Client: Here is the target, from an Enterococcus protein containing an immunoglobulin-like domain: MYNGVESVVTEKEYTAIIEAKILTVDEYVPGTSTWVTGTYQGTLVEKVGLYINGEHIYSVPIDQADPPNFKYYRKGLLATDVVKVYIADKDDKELDQADVPIKQE

And here is the starting nanobody: QVQLVESGGGLVQAGDSLRLSCAASGRTSDIIAVAWFRQAPGKEREFVAAILWVVETTYYADSVRGRFTISKDNAKNTVNLRMNSLKSEDTAIYYCAAATRPLNGKKWEPSKYDYWGQGTQVTVSS

Computed backbone of the complex, before any changes:
Amino acid sequence: MYNGVESVVTEKEYTAIIEAKILTVDEYVPGTSTWVTGTYQGTLVEKVGLYINGEHIYSVPIDQADPPNFKYYRKGLLATDVVKVYIADKDDKELDQADVPIKQE
Amino acid sequence: QVQLVESGGGLVQAGDSLRLSCAASGRTSDIIAVAWFRQAPGKEREFVAAILWVVETTYYADSVRGRFTISKDNAKNTVNLRMNSLKSEDTAIYYCAAATRPLNGKKWEPSKYDYWGQGTQVTVSS
Repeated sequence: MYNGVESVVTEKEYTAIIEAKILTVDEYVPGTSTWVTGTYQGTLVEKVGLYINGEHIYSVPIDQADPPNFKYYRKGLLATDVVKVYIADKDDKELDQADVPIKQE
Repeated sequence: QVQLVESGGGLVQAGDSLRLSCAASGRTSDIIAVAWFRQAPGKEREFVAAILWVVETTYYADSVRGRFTISKDNAKNTVNLRMNSLKSEDTAIYYCAAATRPLNGKKWEPSKYDYWGQGTQVTVSS
């Protein structure tokens, strides 16, 4: 706005804040899969982690060179396990979570 | 609430191209993904292609990979399906559908999609 104090040339540069969400979670196949994988969105998302049978498992960095994919190394999950994946910010604040589908026999 | 309206269906000859559009309105910020499904007479509704709404990652059924292209026009909140090299087996009613919940596991199943258009007929004659 014009007011005579100073003029600001506003560059149209801004980063839209995108709400953090888990978008897809790939089916985990016991005995075959070694990664929990899927896709996410969100400006603040930096980490991915798991809950296994209600136990919080620590988070690891998401590969920022491969958006919008996440992966968490975990082999040995069983068809009887109840697994959730979560995404978190740089300070480990959980931003979203979703069930990990595990193939049933 | 999300409303979806398909357009662009019609009668074409084998080998032709056709472009379907799916216009989304309402609470489009709730959309996670839009997909095209199709249903031929006497068959179950089958997955064709999907696009994630914000990040625009695309997925295709094997039967259409390389022939069909799904894309999003952000200015119009419209998802397009460009269908090249059409075959008689592509004849079906084509539906667009929107998911507003995370797509886990068999993300190509119709039950994962909360909102549906009324469909548009594509008929491919030989």

Where do they meet?

Consultant: Mostly along the target strand from K21 to V25, numbering each chain sequentially rather than by an antibody scheme. In the binder's CDR3, L103 and G105 form backbone hydrogen bonds with that strand, and K107 makes a salt bridge to target D26. Binder I32 in CDR1 and L52 and V55 in CDR2 gather around target L23. Every structure and outcome here is a computed prediction, with nothing measured experimentally.

Client: Binder P102, in CDR3, only grazes target I22 and L23. Is the binder weaker or stronger with P102->V?

Consultant: Much stronger, by prediction, and this mutant becomes the current lead. Valine settles against target I22, L23 and A98. Its branched side chain probably fills that hydrophobic patch better, and removing proline may also free the neighbouring backbone to pair with the strand.

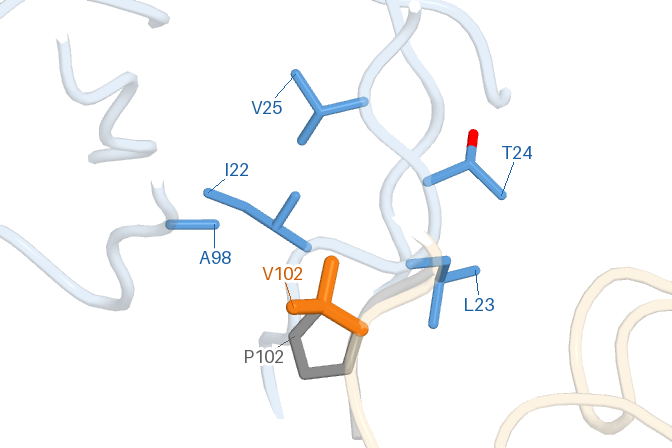
P102->V beside target I22, L23 and A98, with the old side chain gray, the new one orange and target residues blue. Only one of the repeated predictions is pictured each time, with dashes for its possible hydrogen bonds; the text follows the consensus of the predictions, so the two can differ.

Client: V102 now occupies that patch, while binder N104 meets target V25 and P101 and hydrogen-bonds to the D99 backbone. What does V102->L + N104->Y do to binding?

Consultant: It weakens predicted binding sharply. Leucine lies along target I22 through V25 but leaves A98; tyrosine meets D99 and P101, losing V25 and the hydrogen bond. Either larger side chain could be a poor fit.

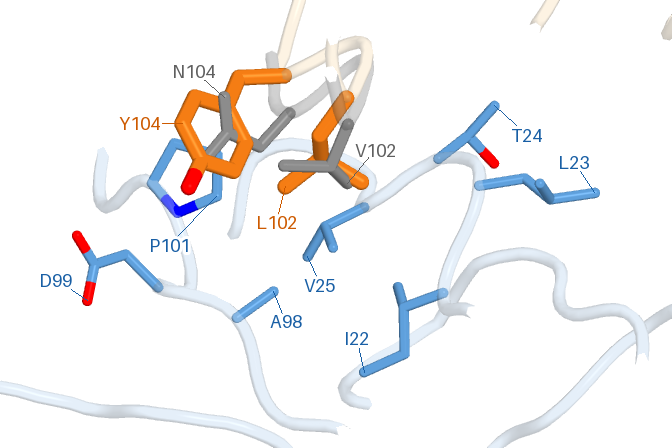
V102->L + N104->Y near target I22, V25, A98, D99 and P101.

Client: In CDR2, V54 contacts target I18 and Q41, and V55 contacts target L23, Q41 and P68. How would you characterise V54->I + V55->N?

Consultant: Severely impaired binding is predicted. The mutant has no reliable placement, so its contacts are unknown. Polar asparagine may suit target L23 poorly, though the extra bulk at 54 could also matter.

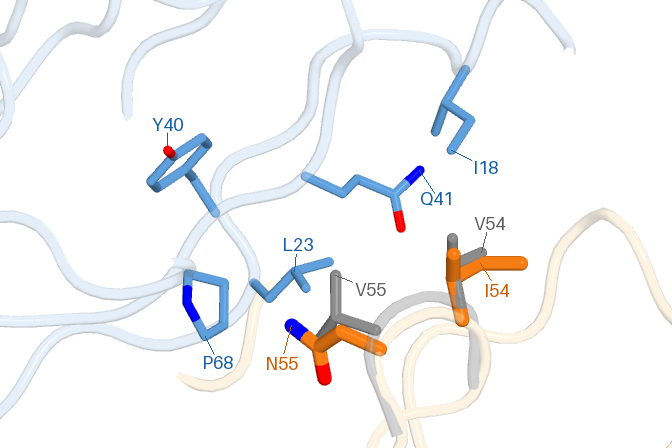
V54->I + V55->N near target I18, L23, Q41 and P68.

Client: Binder L52 rests against target L23 and T24, and binder G105 pairs with the target's V25 backbone. Tell me what L52->M + G105->V does to the interaction.

Consultant: It loosens the modelled interaction greatly, leaving the bound arrangement uncertain. Valine may disturb a backbone shape that glycine allows, but I cannot separate that from methionine's effect.

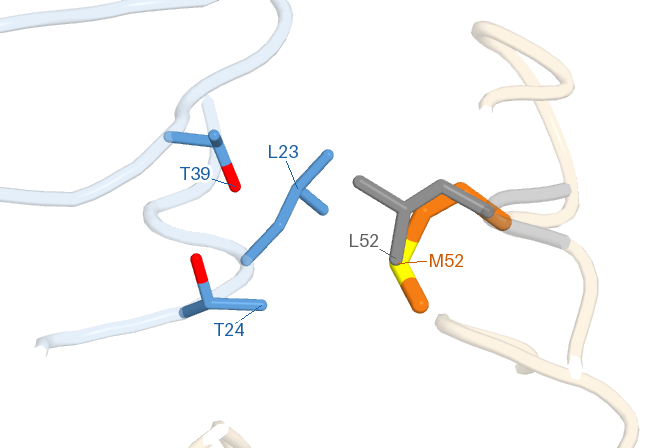
The L52->M swap beside target L23, T24 and T39.

Client: Binder D30 just brushes target K21, as binder T57 does target P68. Is D30->E + T57->L worth pursuing?

Consultant: Not for binding, which is predicted to stay about the same, so the current lead stands. Glutamate still brushes target K21, and leucine skims T39. Both seem too peripheral here to add much.

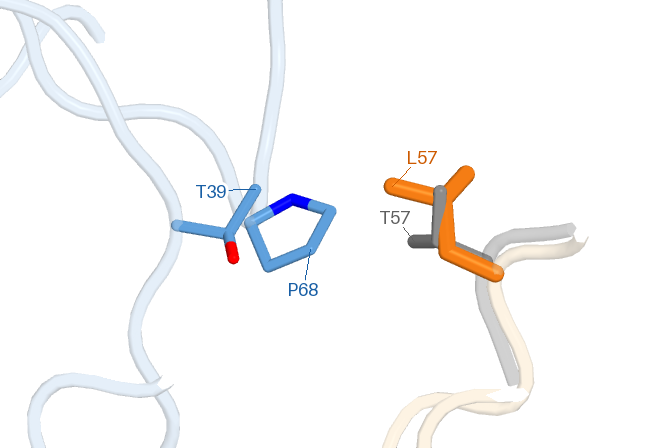
The T57->L swap near target T39 and P68.

Client: Binder I32 leans on target L23, while binder Y59 has faint contact with target T24 and T39. Weaker or stronger with I32->Y + Y59->N?

Consultant: Far weaker in the prediction, with no dependable placement. Tyrosine may crowd target L23, or losing the ring at binder position 59 may remove support for CDR2.

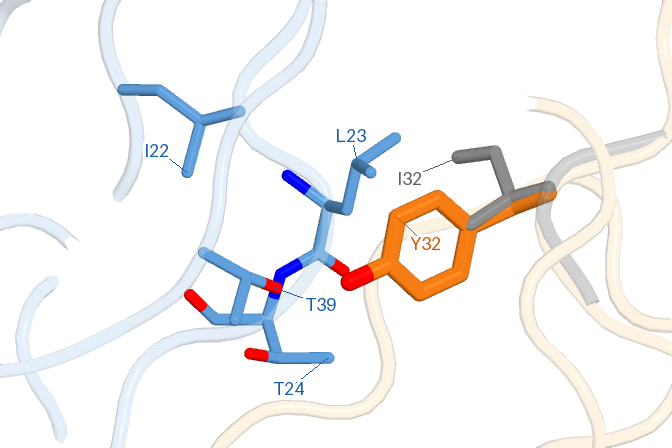
I32->Y, laid onto the earlier design's pose, near target I22, L23, T24 and T39.

Client: Binder V54 sits against target I18 and Q41, and binder V102 against target I22, L23 and A98. What does V54->I + V102->A do to binding?

Consultant: It weakens computed binding greatly. Isoleucine keeps the same partners, but alanine hardly reaches its patch, and binder L103 loses contact with target T24. That points to an underfilled space at 102, without clearing the other swap.

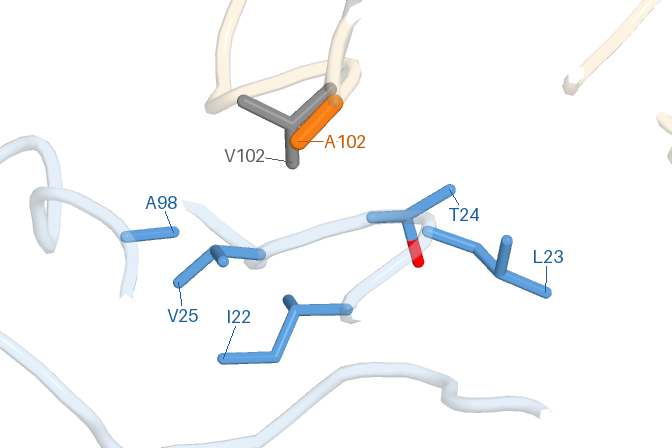
The V102->A swap beside target I22, L23 and A98.

Client: Binder L103 touches target T24 and bonds with the backbone of L23 and V25; binder D30 grazes target K21. How would you characterise D30->L + L103->M?

Consultant: Impaired binding is expected. Both positions keep their contacts, but binder L52 and V55 come away from target L23, and binder N104 from target V25. The longer methionine may nudge the surrounding interface, though its effect is not isolated.

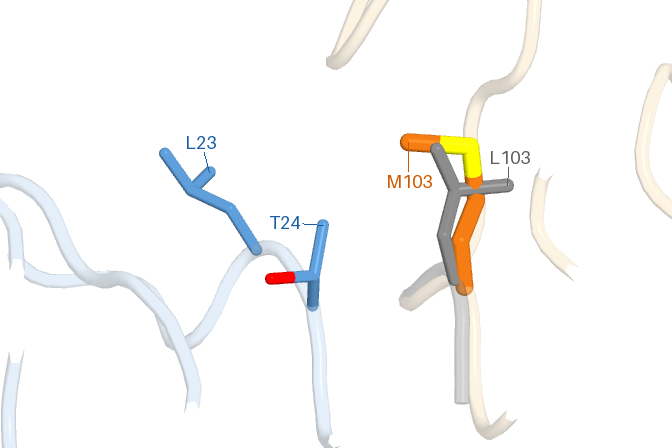
The L103->M swap beside target L23 and T24.

Client: Binder L103 and G105 both hold the target strand through their backbones. What does L103->I + G105->H do to the interaction?

Consultant: It loosens the predicted interaction greatly. Isoleucine preserves the contacts at 103. Histidine meets target T24 and hydrogen-bonds to D26, which binder K106 now also touches, but the backbone bond from 105 to target V25 disappears. Binder V102 also loses target L23, and binder N104 loses target V25 and its bond to D99. The new contacts apparently cannot replace a well-seated CDR3.

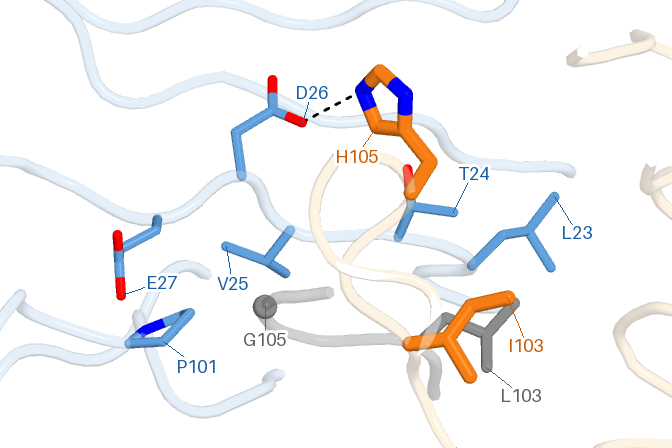
L103->I + G105->H along target L23, T24, V25 and D26.

Client: Binder Y59 skims target T24 and T39, and binder N104 meets target V25, P101 and the D99 backbone. Is Y59->W + N104->E worth pursuing?

Consultant: Not for binding; the prediction is roughly unchanged, and neither swap is kept. Tryptophan rests on target T24 while binder K107 loses that contact. Glutamate keeps the backbone bond and touches target D99 and P101, but brings its negative charge near D99's. Gains and costs may cancel.

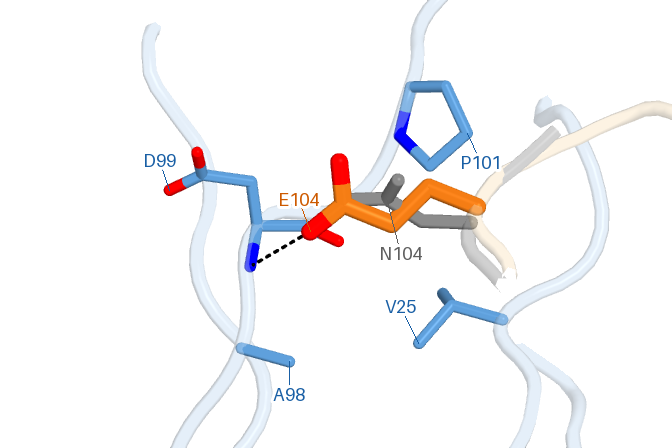
The N104->E swap near target V25, D99 and P101.

Client: Binder L52 contacts target L23 and T24, and binder V102 covers target I22, L23 and A98. Weaker or stronger with L52->H + V102->Q?

Consultant: Much weaker, as modelled, and no trustworthy complex emerges. Both swaps put polar groups against largely hydrophobic surface, where shedding water is probably costly.

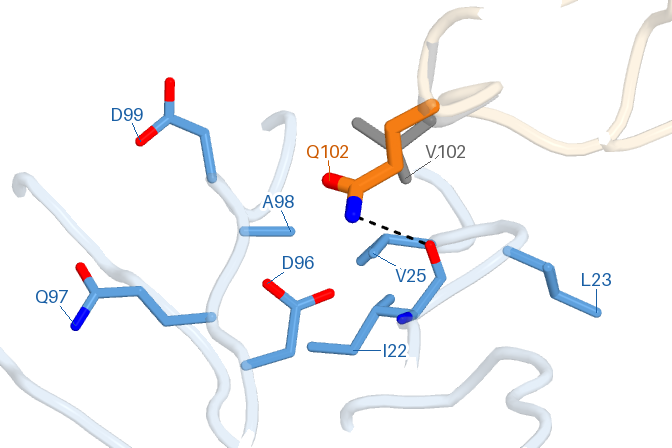
The V102->Q swap near target I22, L23, V25 and A98.

Client: Binder I32 and L52 share target L23, with L52 also reaching T24. What does I32->V + L52->Y do to binding?

Consultant: It weakens predicted binding severely, and the new contacts cannot be read with confidence. Shrinking one side chain while enlarging the other may spoil the fit around target L23.

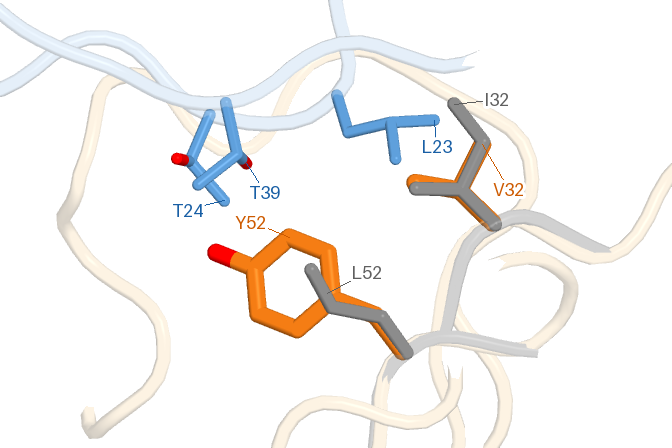
I32->V + L52->Y, laid onto the earlier design's pose, near target L23, T24 and T39.

Client: Binder T57 makes only glancing contact with target P68. How would you characterise T57->P?

Consultant: Impaired binding, by prediction. Proline sits more closely against target P68, but binder V55 loses target L23. The rigid ring probably reshapes CDR2, trading a central contact for a peripheral one.

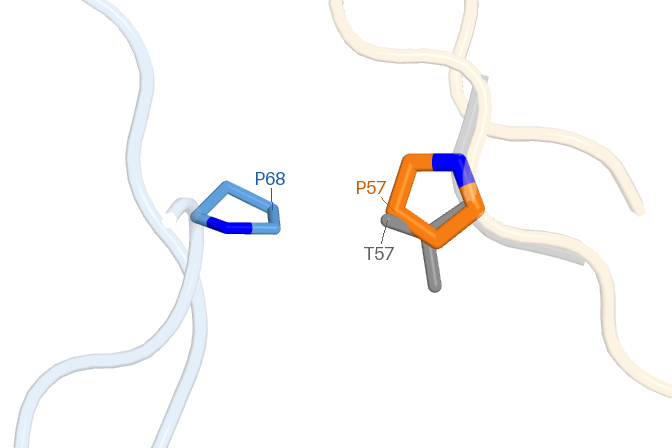
T57->P beside target P68.

Client: Binder L103 pairs with the backbone of target L23 and V25, and binder N104 bonds to that of target D99. Tell me what L103->P + N104->V does to the interaction.

Consultant: It loosens the computed interaction drastically, with no convincing way to place the binder. Proline lacks the amide hydrogen used in strand pairing, making it the likelier culprit, although valine also gives up asparagine's hydrogen-bonding group.

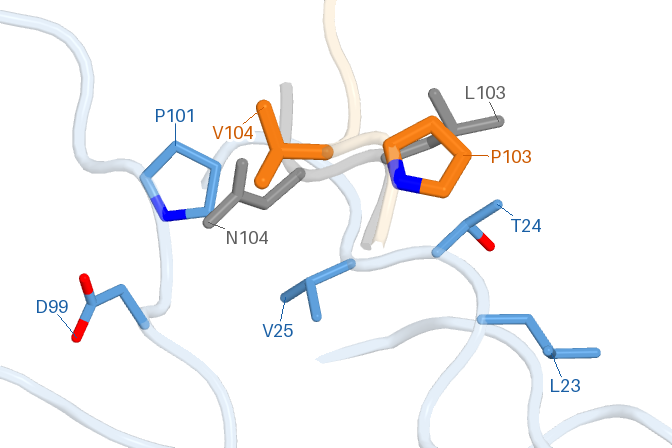
L103->P + N104->V near target L23, V25, D99 and P101.

Client: Binder E56 has no consistent target contact, while N104 touches target V25 and P101 and bonds to the D99 backbone. Is E56->G + N104->L worth pursuing?

Consultant: Yes, it is predicted to bind better, and both swaps join V102 in the current lead. Leucine lies against target V25, D99 and P101, so nonpolar contact may outweigh the lost hydrogen bond. Glycine has no steady partner either, but could act through loop shape or charge.

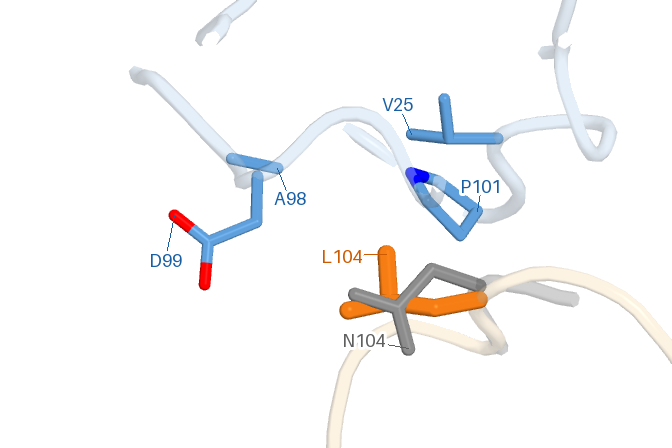
N104->L near target V25, D99 and P101, with the old binder laid onto the new pose.

Client: Binder I32 rests on target L23, and binder T57 grazes target P68. Weaker or stronger with I32->F + T57->N?

Consultant: Weaker than the current lead, in the prediction. Phenylalanine reaches target K21 as well as L23, and asparagine makes firmer contact with P68. Those contacts do not explain the decline.

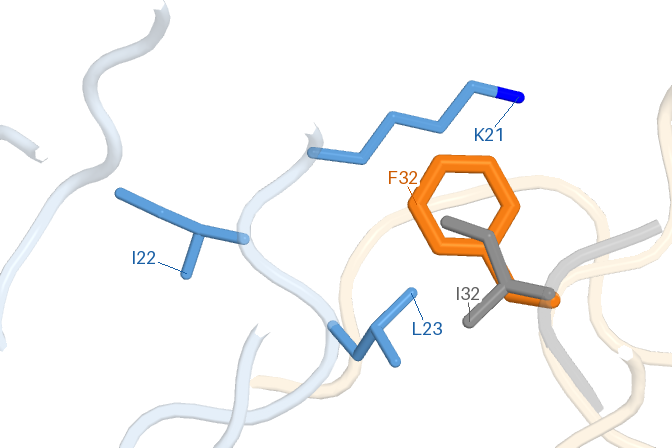
The I32->F swap beside target K21, I22 and L23.

Client: Binder V102 still nestles against target I22, L23 and A98. What does V102->L alone do to binding?

Consultant: It weakens modelled binding greatly. Leucine touches the same residues, but the binder shifts and its S29 loses a backbone hydrogen bond to target K21. This single swap shows that hydrophobicity is not enough: leucine appears too long for the space valine fits.

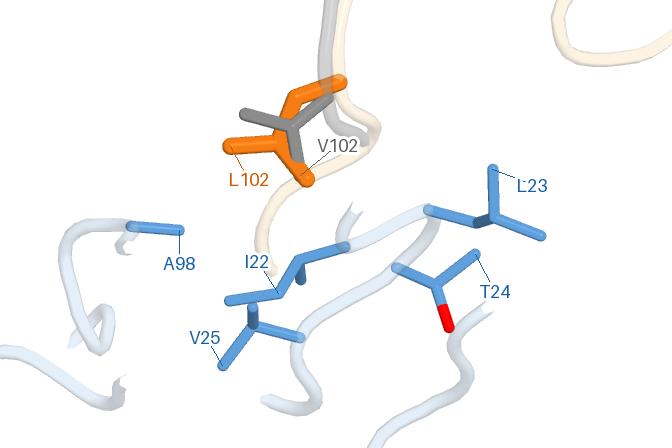
V102->L beside target I22, L23 and A98.

Client: Binder L104 covers target V25, D99 and P101, and binder T57 skims target P68. How would you characterise T57->L + L104->N?

Consultant: Impaired binding is predicted. Leucine at 57 only brushes target T39 and P68, while asparagine touches target V25 and P101 and restores the D99 backbone bond. Since the earlier pair containing T57->L changes little, losing L104 is the likelier cause.

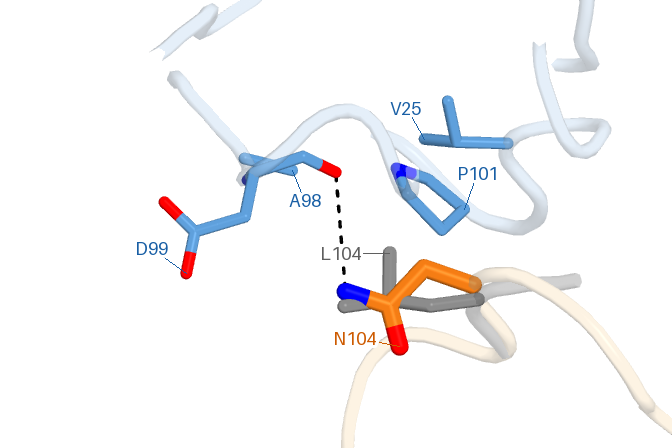
The L104->N swap near target V25, D99 and P101.

Client: Which design comes out best overall?

Consultant: The one carrying E56->G + P102->V + N104->L, with a confidently modelled interface and far better predicted binding than the start: QVQLVESGGGLVQAGDSLRLSCAASGRTSDIIAVAWFRQAPGKEREFVAAILWVVGTTYYADSVRGRFTISKDNAKNTVNLRMNSLKSEDTAIYYCAAATRVLLGKKWEPSKYDYWGQGTQVTVSS

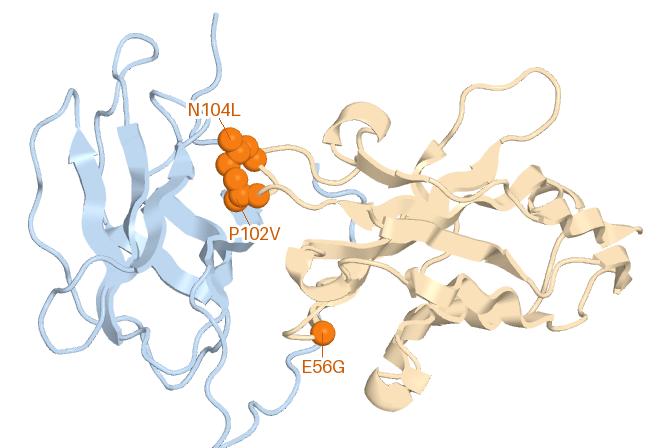
The whole final complex, with the target pale blue, the binder pale orange and side chains that differ from the start as orange spheres.

Client: So what does this target want from a binder?

Consultant: The predictions favor a CDR3 that pairs with the target strand, flanked by closely fitting hydrophobic side chains. Binder L103 and G105 supply the backbone bonds to target L23 and V25. The clearest preference is valine at 102, against target I22, L23 and A98. Leucine appears best of those tried at 104, over target V25, D99 and P101, though that evidence comes from paired swaps.

Around that core, the favored design keeps aliphatic I32 and V55 on target L23, V54 on target I18 and Q41, positive K107 beside target D26, and the bond from S29 to target K21. It also retains L52, as every mutant replacing it fares far worse, always alongside another swap.

The predictions argue against leucine at binder position 102 and proline at 57. More tentatively, they disfavor small or polar residues at 102, aromatic rings at 32, polar groups around target L23, and replacing binder L103 or G105. They favor preserving the central fit and backbone pairing over adding contacts at the edges.